The target is the tellurite resistance protein TerB from Glycomycetaceae, or possibly one domain of it: MASNQLIRDLVRAIALGDGAKMKELNNQLPDADRNDYVIHVAAMFAGVAGHVFEQDQSATAVREFVDKMSFAYRNANPPFKPLAMEAICRGLLGEDHLLDEVSAVDQLDMEILAIRLIVDQYPAVSAQLESYLNDAEVLAAEWQSEE

The starting design is a 71-residue minibinder: DDDDDDERIERFRRRARRIKKIIKEEGNSPKAQVLKIFLIALLYILLRLNGKNRERIKELAREIREILRSD

The predicted pose of the binder on its target:
């Protein structure tokens, strides 16, 4: 339970693009809590990406979003991986077998970049950031307690 | 439109059954947990989009949880 607040603060730092805070909090996260962190990031990504694809879940909408990420992260280190991001988005939207093509590390990294960009570029998401953080926490906790 | 809603509900059921098969064959790994999260996240989106079907979507969410929990 104490690490839930640490994980929530880390996910907020991701959303706000606060790299120094992300590094500080990541260094504090115990190894035993790393799976919970992965799941929480996935929950946050699913929530904010749900806003992005609310009106259009087509392959074209996914590609346009991935292209937006490619431009925004053209100088990123580690480098942005557009094929991985496309597989993650399509996996969210129903083609879940595509997640087999993405490593756990790449999925986490790409979801983090997507959260940052979505909060930065989608005013409806940033205006409701705490609501998205709350929903992600609830969603992540629901499955952990049952499994 | 009711027909579109029925097809959407059935797609969610198929996804839940597929995730249950994955868990049965490969275990409830972090990957499987992410698949469950993605499925439920889309249900939350549907609740926001389709207020007229709110009760049906809540019932579907309960059904999905039962499907995924019973392995």
């Amino acid at each position: 339970m104490a690490s839930n607040q640490l994980i929530r603060d880390l996910v907020r730092a991701i959303a706000l693009g606060d790299g120094a805070k992300m590094k500080e909090l990541n260094n504090q996260l115990p190894d035993a809590d790393r799976n919970d962190y992965v799941i929480h990031v996935a929950a946050m990504f699913a929530g904010v990406a749900g806003h992005v694809f609310e009106q259009d879940q087509s392959a074209t909408a996914v590609r346009e979003f991935v292209d937006k990420m490619s431009f925004a992260y053209r100088n990123a280190n580690p480098p942005f991986k557009p094929l991985a991001m496309e597989a993650i988005c399509r996996g969210l939207l129903g083609e879940d077998h595509l997640l087999d093509e993405v490593s756990a590390v790449d999925q986490l990294d790409m979801e983090i970049l997507a959260i940052r960009l979505i909060v930065d570029q989608y005013p409806a998401v940033s205006a409701q950031l705490e609501s998205y953080l709350n929903d992600a926490e609830v969603l992540a906790a629901e499955w952990q307690s049952e499994e | 439109d009711d027909d579109d809603d029925d097809e959407r509900i059935e797609r969610f059921r198929r996804r839940a059954r597929r995730i249950k098969k994955i868990i049965k064959e490969e275990g409830n790994s972090p990957k499987a947990q992410v698949l469950k999260i993605f499925l439920i996240a889309l249900l939350y989106i549907l609740l926001r989009l389709n207020g007229k079907n709110r009760e049906r979507i809540k019932e579907l969410a309960r059904e999905i949880r039962e499907i995924l929990r019973s392995d």

The site is a largely helical face of TerB. A nonpolar stretch, including I39, A42, F45, A46, L92, L93 and L99, adjoins L139 and W143 and is bordered by the acidic E54, D96 and E142. The binder lays its second helix across this face, flanked by its first and third.

None of the binders here has been made or tested, and all structures and binding effects are predictions. Each step mutates the baseline, meaning the best design so far.

## Step 1: L35Y

In the binder's second helix, L35 rests against target D96. The predicted binding outcome for L35Y, relative to the baseline, is a large loss. The variant has no reliable placement on the target, perhaps because a rigid aromatic ring is hard to fit beside D96. Leucine stays.

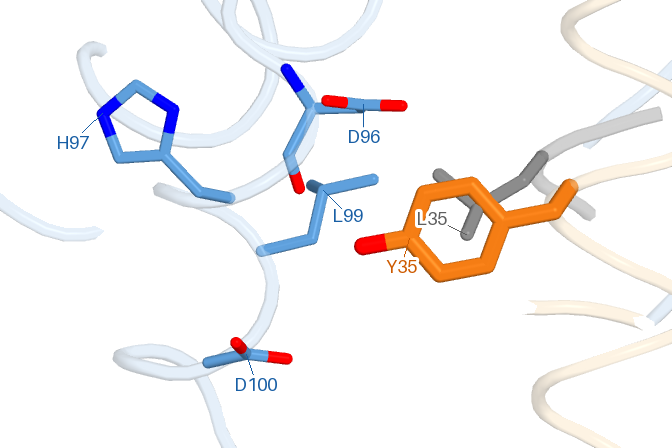
L35Y, laid onto the earlier design's pose, near target D96, H97, L99 and D100, with the old side chain gray, the new one orange and target residues blue. Each close-up shows one of several predicted models, with close polar atoms joined by dashes; some don't hold up in repeat predictions, and the text doesn't count them.

## Step 2: L35T

L35T gives the same neighbor of target D96 a small polar side chain. With this mutation, binding is expected to drop sharply, and the pose is again uncertain. Threonine is short and branches next to the backbone, so it may both lose reach and weaken the helix. It is not kept.

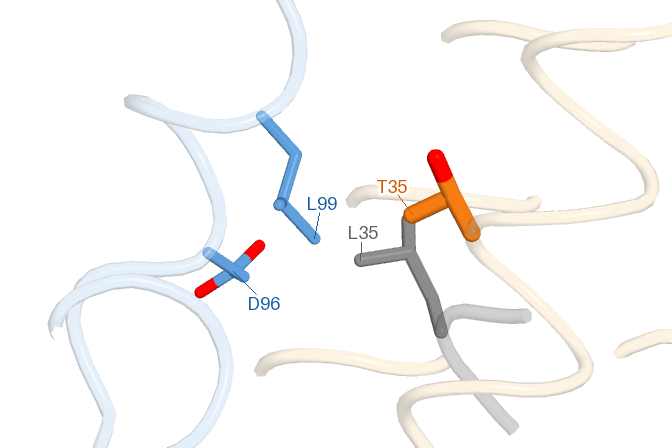
L35T with target D96 and L99.

## Step 3: R48H

Binder R48, late in the second helix, only grazes target H51, E54 and Y132. With R48H, the modelled complex seems much more loosely bound, and no dependable pose emerges. Such light contacts hardly explain the loss, although histidine gives up a long, positive side chain near E54. The baseline stands.

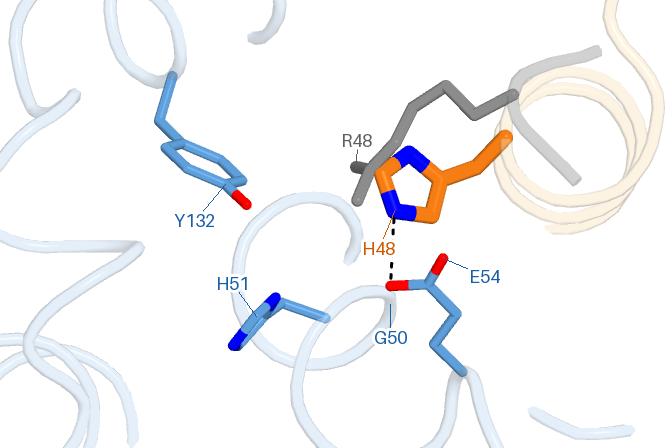
R48H with target G50, H51, E54 and Y132.

## Step 4: F38W

Binder F38 sits at the center of the interface, among target A42, F45, A46, G91, L92 and L99. The binder carrying F38W is predicted to fall far short of the baseline. Its position on the target is unresolved, plausibly because the larger indole ring overfills the hollow that holds phenylalanine. F38 remains.

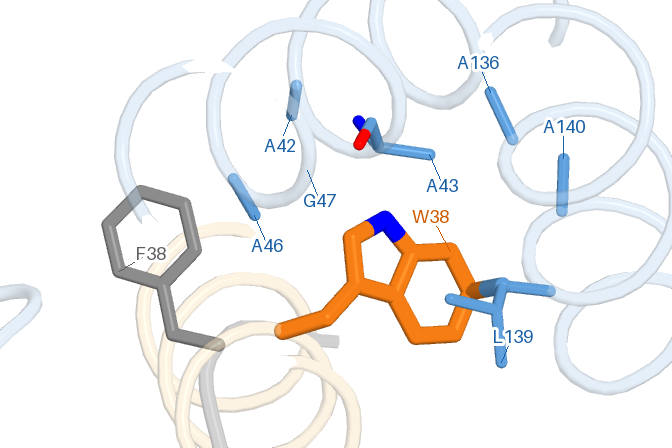
F38W with target residues including A42, A43, A46 and L139.

## Step 5: R18K, N28T and Y44M

In the binder's first helix, R18 forms a salt bridge with target D96 and touches H97. Its loop residue N28 meets target E147, while Y44 in the second helix brushes L139 and E142. For R18K, N28T and Y44M together, the predicted outcome is a loss of affinity. With no trustworthy pose and simultaneous mutations, the cause cannot be assigned, and none is kept.

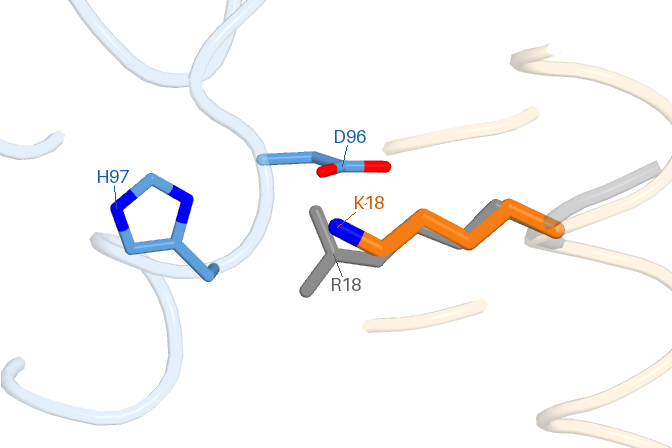
R18K, laid onto the earlier design's pose, with target D96 and H97.

## Step 6: Q33E

Binder Q33, early in the second helix, lies against target I39. In the event of Q33E, predicted affinity decreases steeply, and the binder finds no convincing placement. Glutamate has nearly the shape of glutamine, so the likely difficulty is its negative charge beside a nonpolar residue on an acidic target. Glutamine is retained.

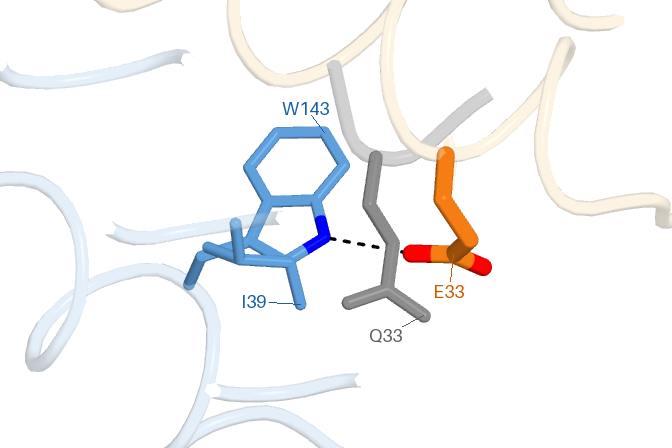
Q33E with target I39 and W143.

## Step 7: F38I

F38I replaces the binder's central ring, lodged between target A42, F45, L92 and L99, with a branched aliphatic group. The computed outcome against the baseline is a large loss, without a reliable pose. Since tryptophan also fares badly, hydrophobicity alone seems insufficient, and the hollow probably selects for the size and flat shape of phenylalanine. F38 stays.

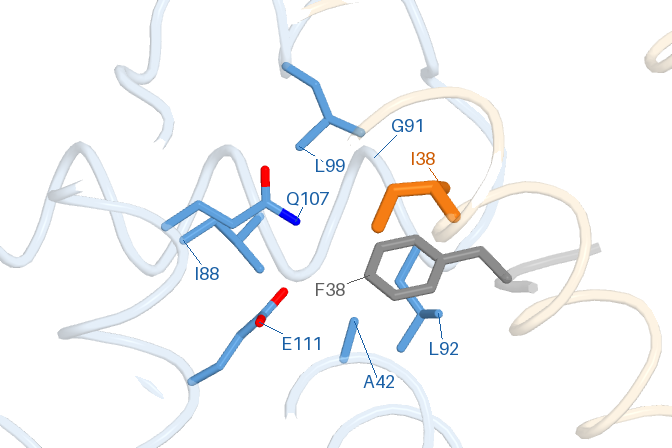
F38I with target residues including A42, I88, L92 and L99.

## Step 8: L42H

One helical turn further on, binder L42 contacts target L93. If L42H is applied, binding is predicted to go up. Histidine keeps the L93 contact, while binder R18 gains a salt bridge to target D100 and binder K31 slips off target L99. The ring may suit this spot by combining a packing surface with polar atoms near the target backbone, though the local contacts do not establish this. L42H enters the baseline.

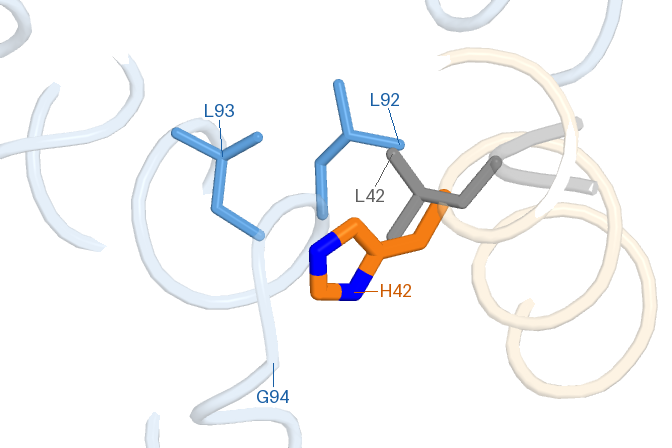
L42H with target L92, L93 and G94.

## Step 9: R18L

Binder R18 now pairs with both D96 and D100 of the target. With R18L, the predicted complex seems more loosely bound. Leucine makes no lasting target contact, and binder I37 leaves target I39, although binder K31 gains a hydrogen bond to the backbone of target L99. Losing the charge pairing is the likely cost, so arginine stays.

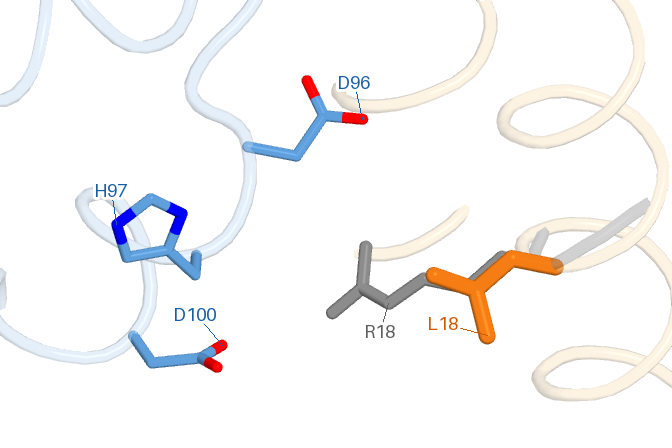
R18L with target D96, H97 and D100.

## Step 10: R15K

Binder R15, in the first helix, leans on the target loop at G94. The binder carrying R15K underperforms the baseline in predicted binding. Lysine hydrogen-bonds to the G94 backbone, but elsewhere the binder's R18, I37 and R48 lose their respective contacts with target D100, I39 and E54. Charge is conserved, which suggests that arginine's shape helps seat the binder. The mutation is dropped.

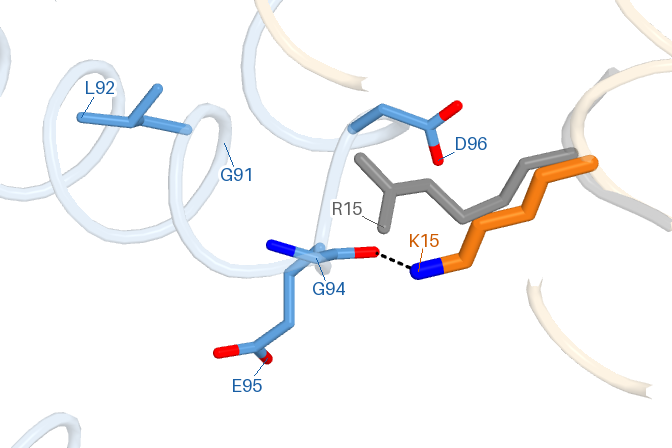
R15K with target G91, L92, G94, E95 and D96.

## Step 11: A16V

Binder A16, also in the first helix, has no persistent contact with the target. The predicted outcome of A16V is a large loss of affinity, with no dependable pose. Interface contacts cannot explain this, but valine is bulkier and less favorable in helices and may disturb the binder's own fold. Alanine remains.

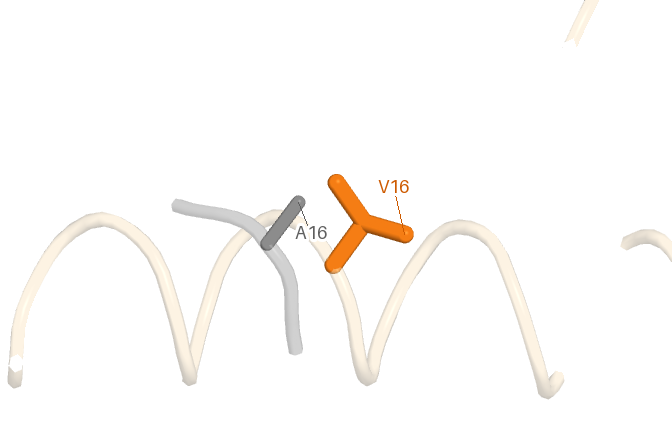
A16V, with no target residue close enough to be drawn.

## Step 12: L35K

Binder L35 still lies against target D96, and L35K places a positive charge there. With this mutation, affinity is expected to increase. Lysine touches target D96 and L99 and forms a salt bridge with D100. Its flexible stem and charged tip probably supply a combination that tyrosine and threonine lacked.

Binder R18 and K31 give up their own bridges to D100, and binder R48 loses packing against target E54. Meanwhile, binder R15 gains hydrogen bonds to the backbone of target G91 and L92, and K31 to that of L99. The baseline now carries L35K and L42H.

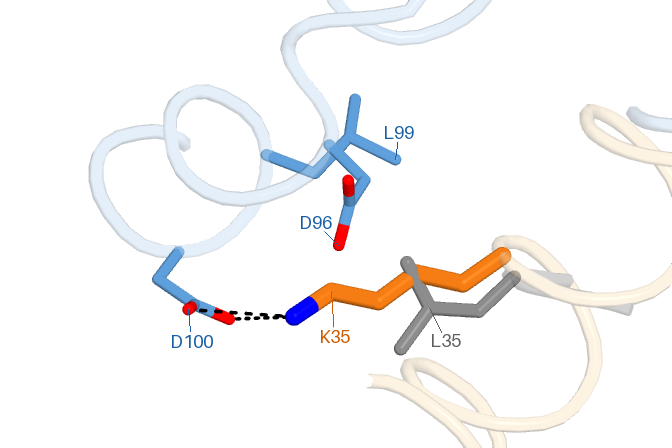
L35K with target D96, L99 and D100.

## Step 13: I45R

Binder I45, in the second helix, covers target G50. The predicted binding outcome for I45R is a large loss. Arginine still reaches G50, and new contacts appear, including a bridge from binder R48 to target D135. However, binder R15 loses its backbone hydrogen bonds and binder H42 leaves target L93. A long, charged side chain may shift the helix where a compact one lets it lie close. Isoleucine stays.

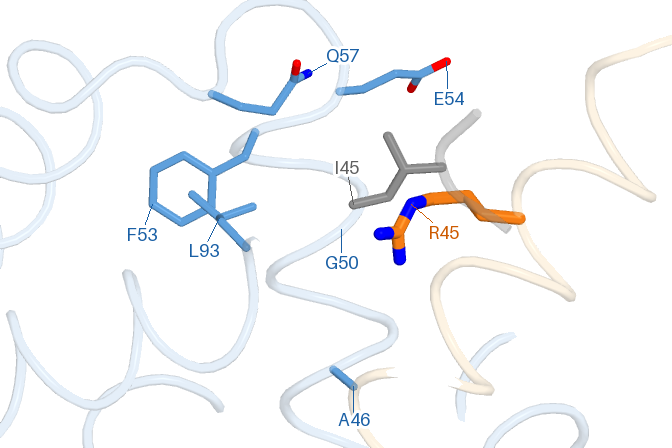
I45R with target residues including G50, F53, E54 and L93.

## Step 14: I40V, I45T and L49M

Along the binder's second helix, I40 touches target L139 and W143, I45 touches G50, and L49 touches E54. If I40V, I45T and L49M are applied together, predicted binding goes down sharply. Valine and threonine keep the same partners, but methionine holds no contact, and binder R48 loses its salt bridge to E54. Thinner nonpolar packing may contribute, though no mutation is isolated. All are discarded.

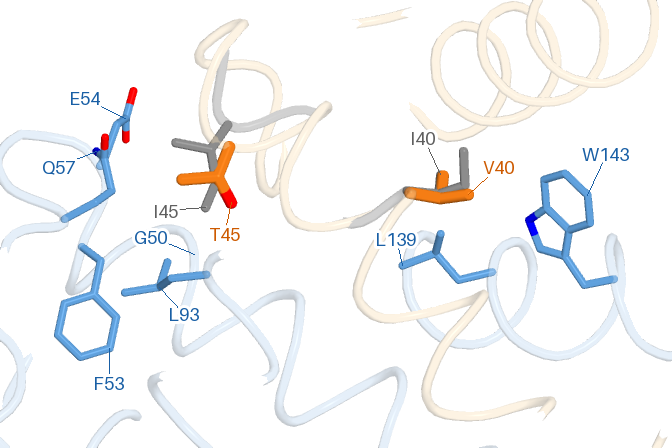
I45T and I40V with target residues including G50, L93, L139 and W143.

## Step 15: K31I, V34L and L68F

Binder K31 lies along target L99 and hydrogen-bonds to Q107 and the backbone of L99 and V102. Binder V34 meets target A42, and L68 in the third helix meets W143. With K31I, V34L and L68F, the modelled complex seems much more loosely bound. I31 touches L99 but cannot make lysine's hydrogen bonds, L34 moves from A42 to L99 and Q107, and F68 stays on W143. Lost polar bonds and added bulk are both plausible causes, and the baseline is unchanged.

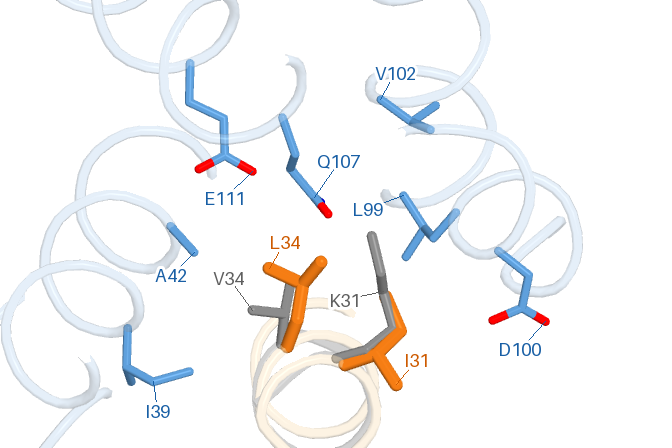
K31I and V34L with target residues including A42, L99, V102 and Q107.

## Step 16: D1G, I23K and Q33P

The binder's terminal D1 and first-helix I23 make no sustained target contact, while its Q33 adjoins target I39. The binder carrying D1G, I23K and Q33P is predicted to underperform the baseline. G1 and K23 stay off the target, and P33 keeps I39. Some contacts form, including a bridge from binder R15 to target D96, but binder P30 and I40 leave target N35 and W143, respectively. Proline may distort the helix, or K23 the binder's core, and the set is not kept.

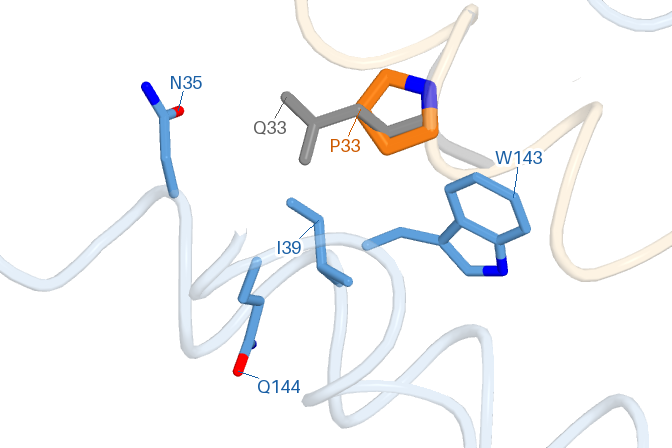
Q33P with target N35, I39, W143 and Q144.

## Step 17: R15K

R15K is tried again, now that binder R15 hydrogen-bonds to the backbone of target G91 and L92 besides touching G94. The predicted outcome is a loss of affinity. Lysine bonds to the G94 backbone instead, and binder A41 leaves target A46, although binder F38 and R69 gain contacts with target G91 and E146. Arginine's broad guanidinium group can span neighboring carbonyls, which may explain its advantage on both baselines. R15 stays.

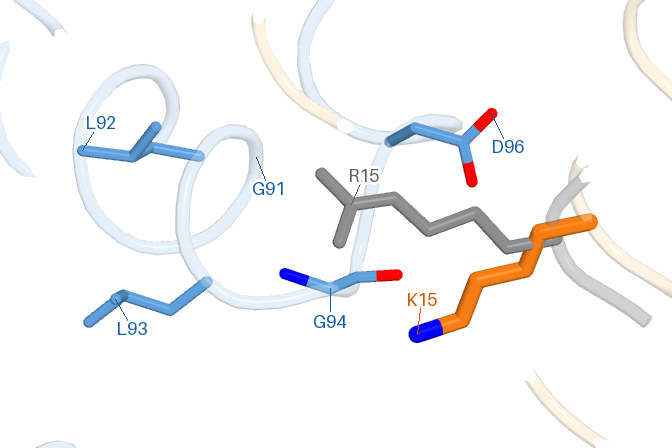
R15K with target G91, L92, L93, G94 and D96.

## Step 18: P30E, L49A and R69K

At opposite ends of the binder's second helix, P30 touches target N35 and L49 touches E54. In its third helix, R69 skims target E146. With P30E, L49A and R69K, affinity is expected to increase. E30 forms a salt bridge with target R34 and contacts N35 and V38, A49 keeps E54, and K69 settles against W143. The new charge pair is an attractive explanation, but the credit cannot be divided. All three mutations enter the baseline.

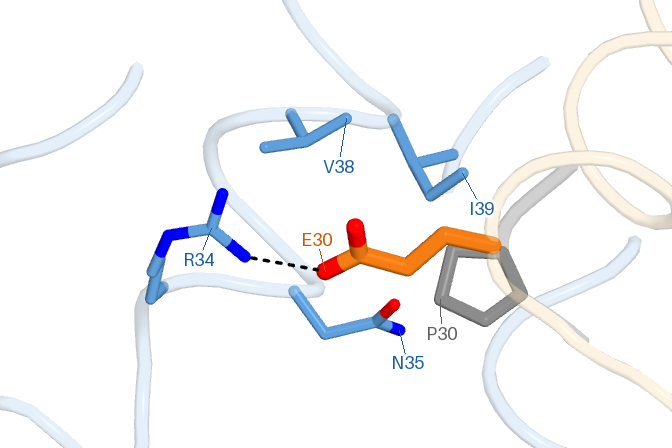
P30E with target R34, N35, V38 and I39.

## Step 19: R15L, I45Y and A49K

Binder R15 holds the backbone of target G91 and L92 and touches G94, binder I45 meets target G50 and Q57, and binder A49 meets E54. The predicted binding outcome for R15L, I45Y and A49K is a large loss. L15 merely brushes G94, and Y45 keeps G50 but not Q57, while K49 adds a salt bridge to E54. That bridge probably cannot offset the lost backbone bonds and the bulkier ring, though the effects are not separable. None is kept.

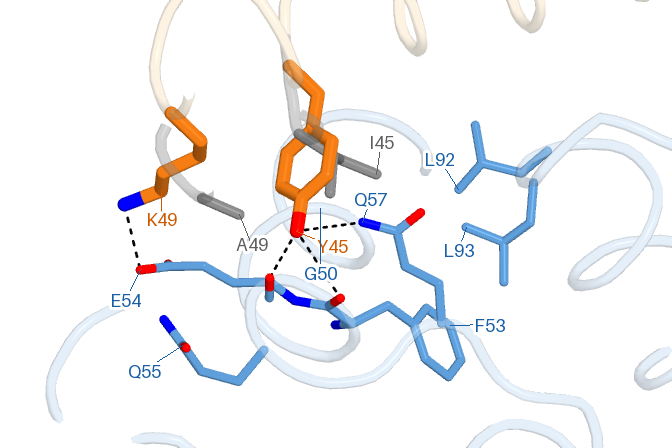
I45Y and A49K with target residues including G50, F53, E54 and Q57.

## What the predictions favor

The best design overall is that of step 18, which carries P30E, L35K, L42H, L49A and R69K. It has a confidently modelled interface and is predicted to bind far better than the starting design.

Its sequence is: DDDDDDERIERFRRRARRIKKIIKEEGNSEKAQVKKIFLIAHLYILLRANGKNRERIKELAREIREILKSD

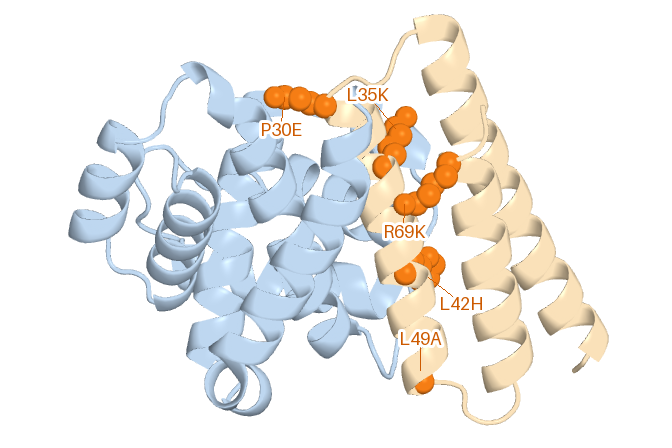
The final complex, with the target pale blue, the binder pale orange and side chains that differ from the start as orange spheres.

The predictions favor a closely fitted nonpolar center. Binder F38 fills the hollow around target A42, F45, L92 and L99, flanked by the binder's V34, I37, A41 and I45, while its I40 and L68 cover target W143. Histidine is preferred to leucine at binder position 42, where in the final model it touches target L93 and hydrogen-bonds to the L92 backbone.

Around this center, they favor polar side chains matched to particular partners. On the binder, these are arginine at 15 for the target's G91 and L92 backbone, arginine at 18 for D96, lysine at 35 for D100 and arginine at 48 for E54. Binder K31 bonding to target L99, V102 and Q107, and binder E30 pairing with target R34, also fit, though neither was tested alone.

The changes to avoid in the binder are tryptophan or isoleucine at 38, tyrosine or threonine at 35, glutamate at 33, valine at 16 and replacement of the arginines at 15, 18 and 48. Positive charge is predicted to help where it reaches an acidic partner, as at 35, but over target G50 the models favor compact, nonpolar isoleucine at binder position 45.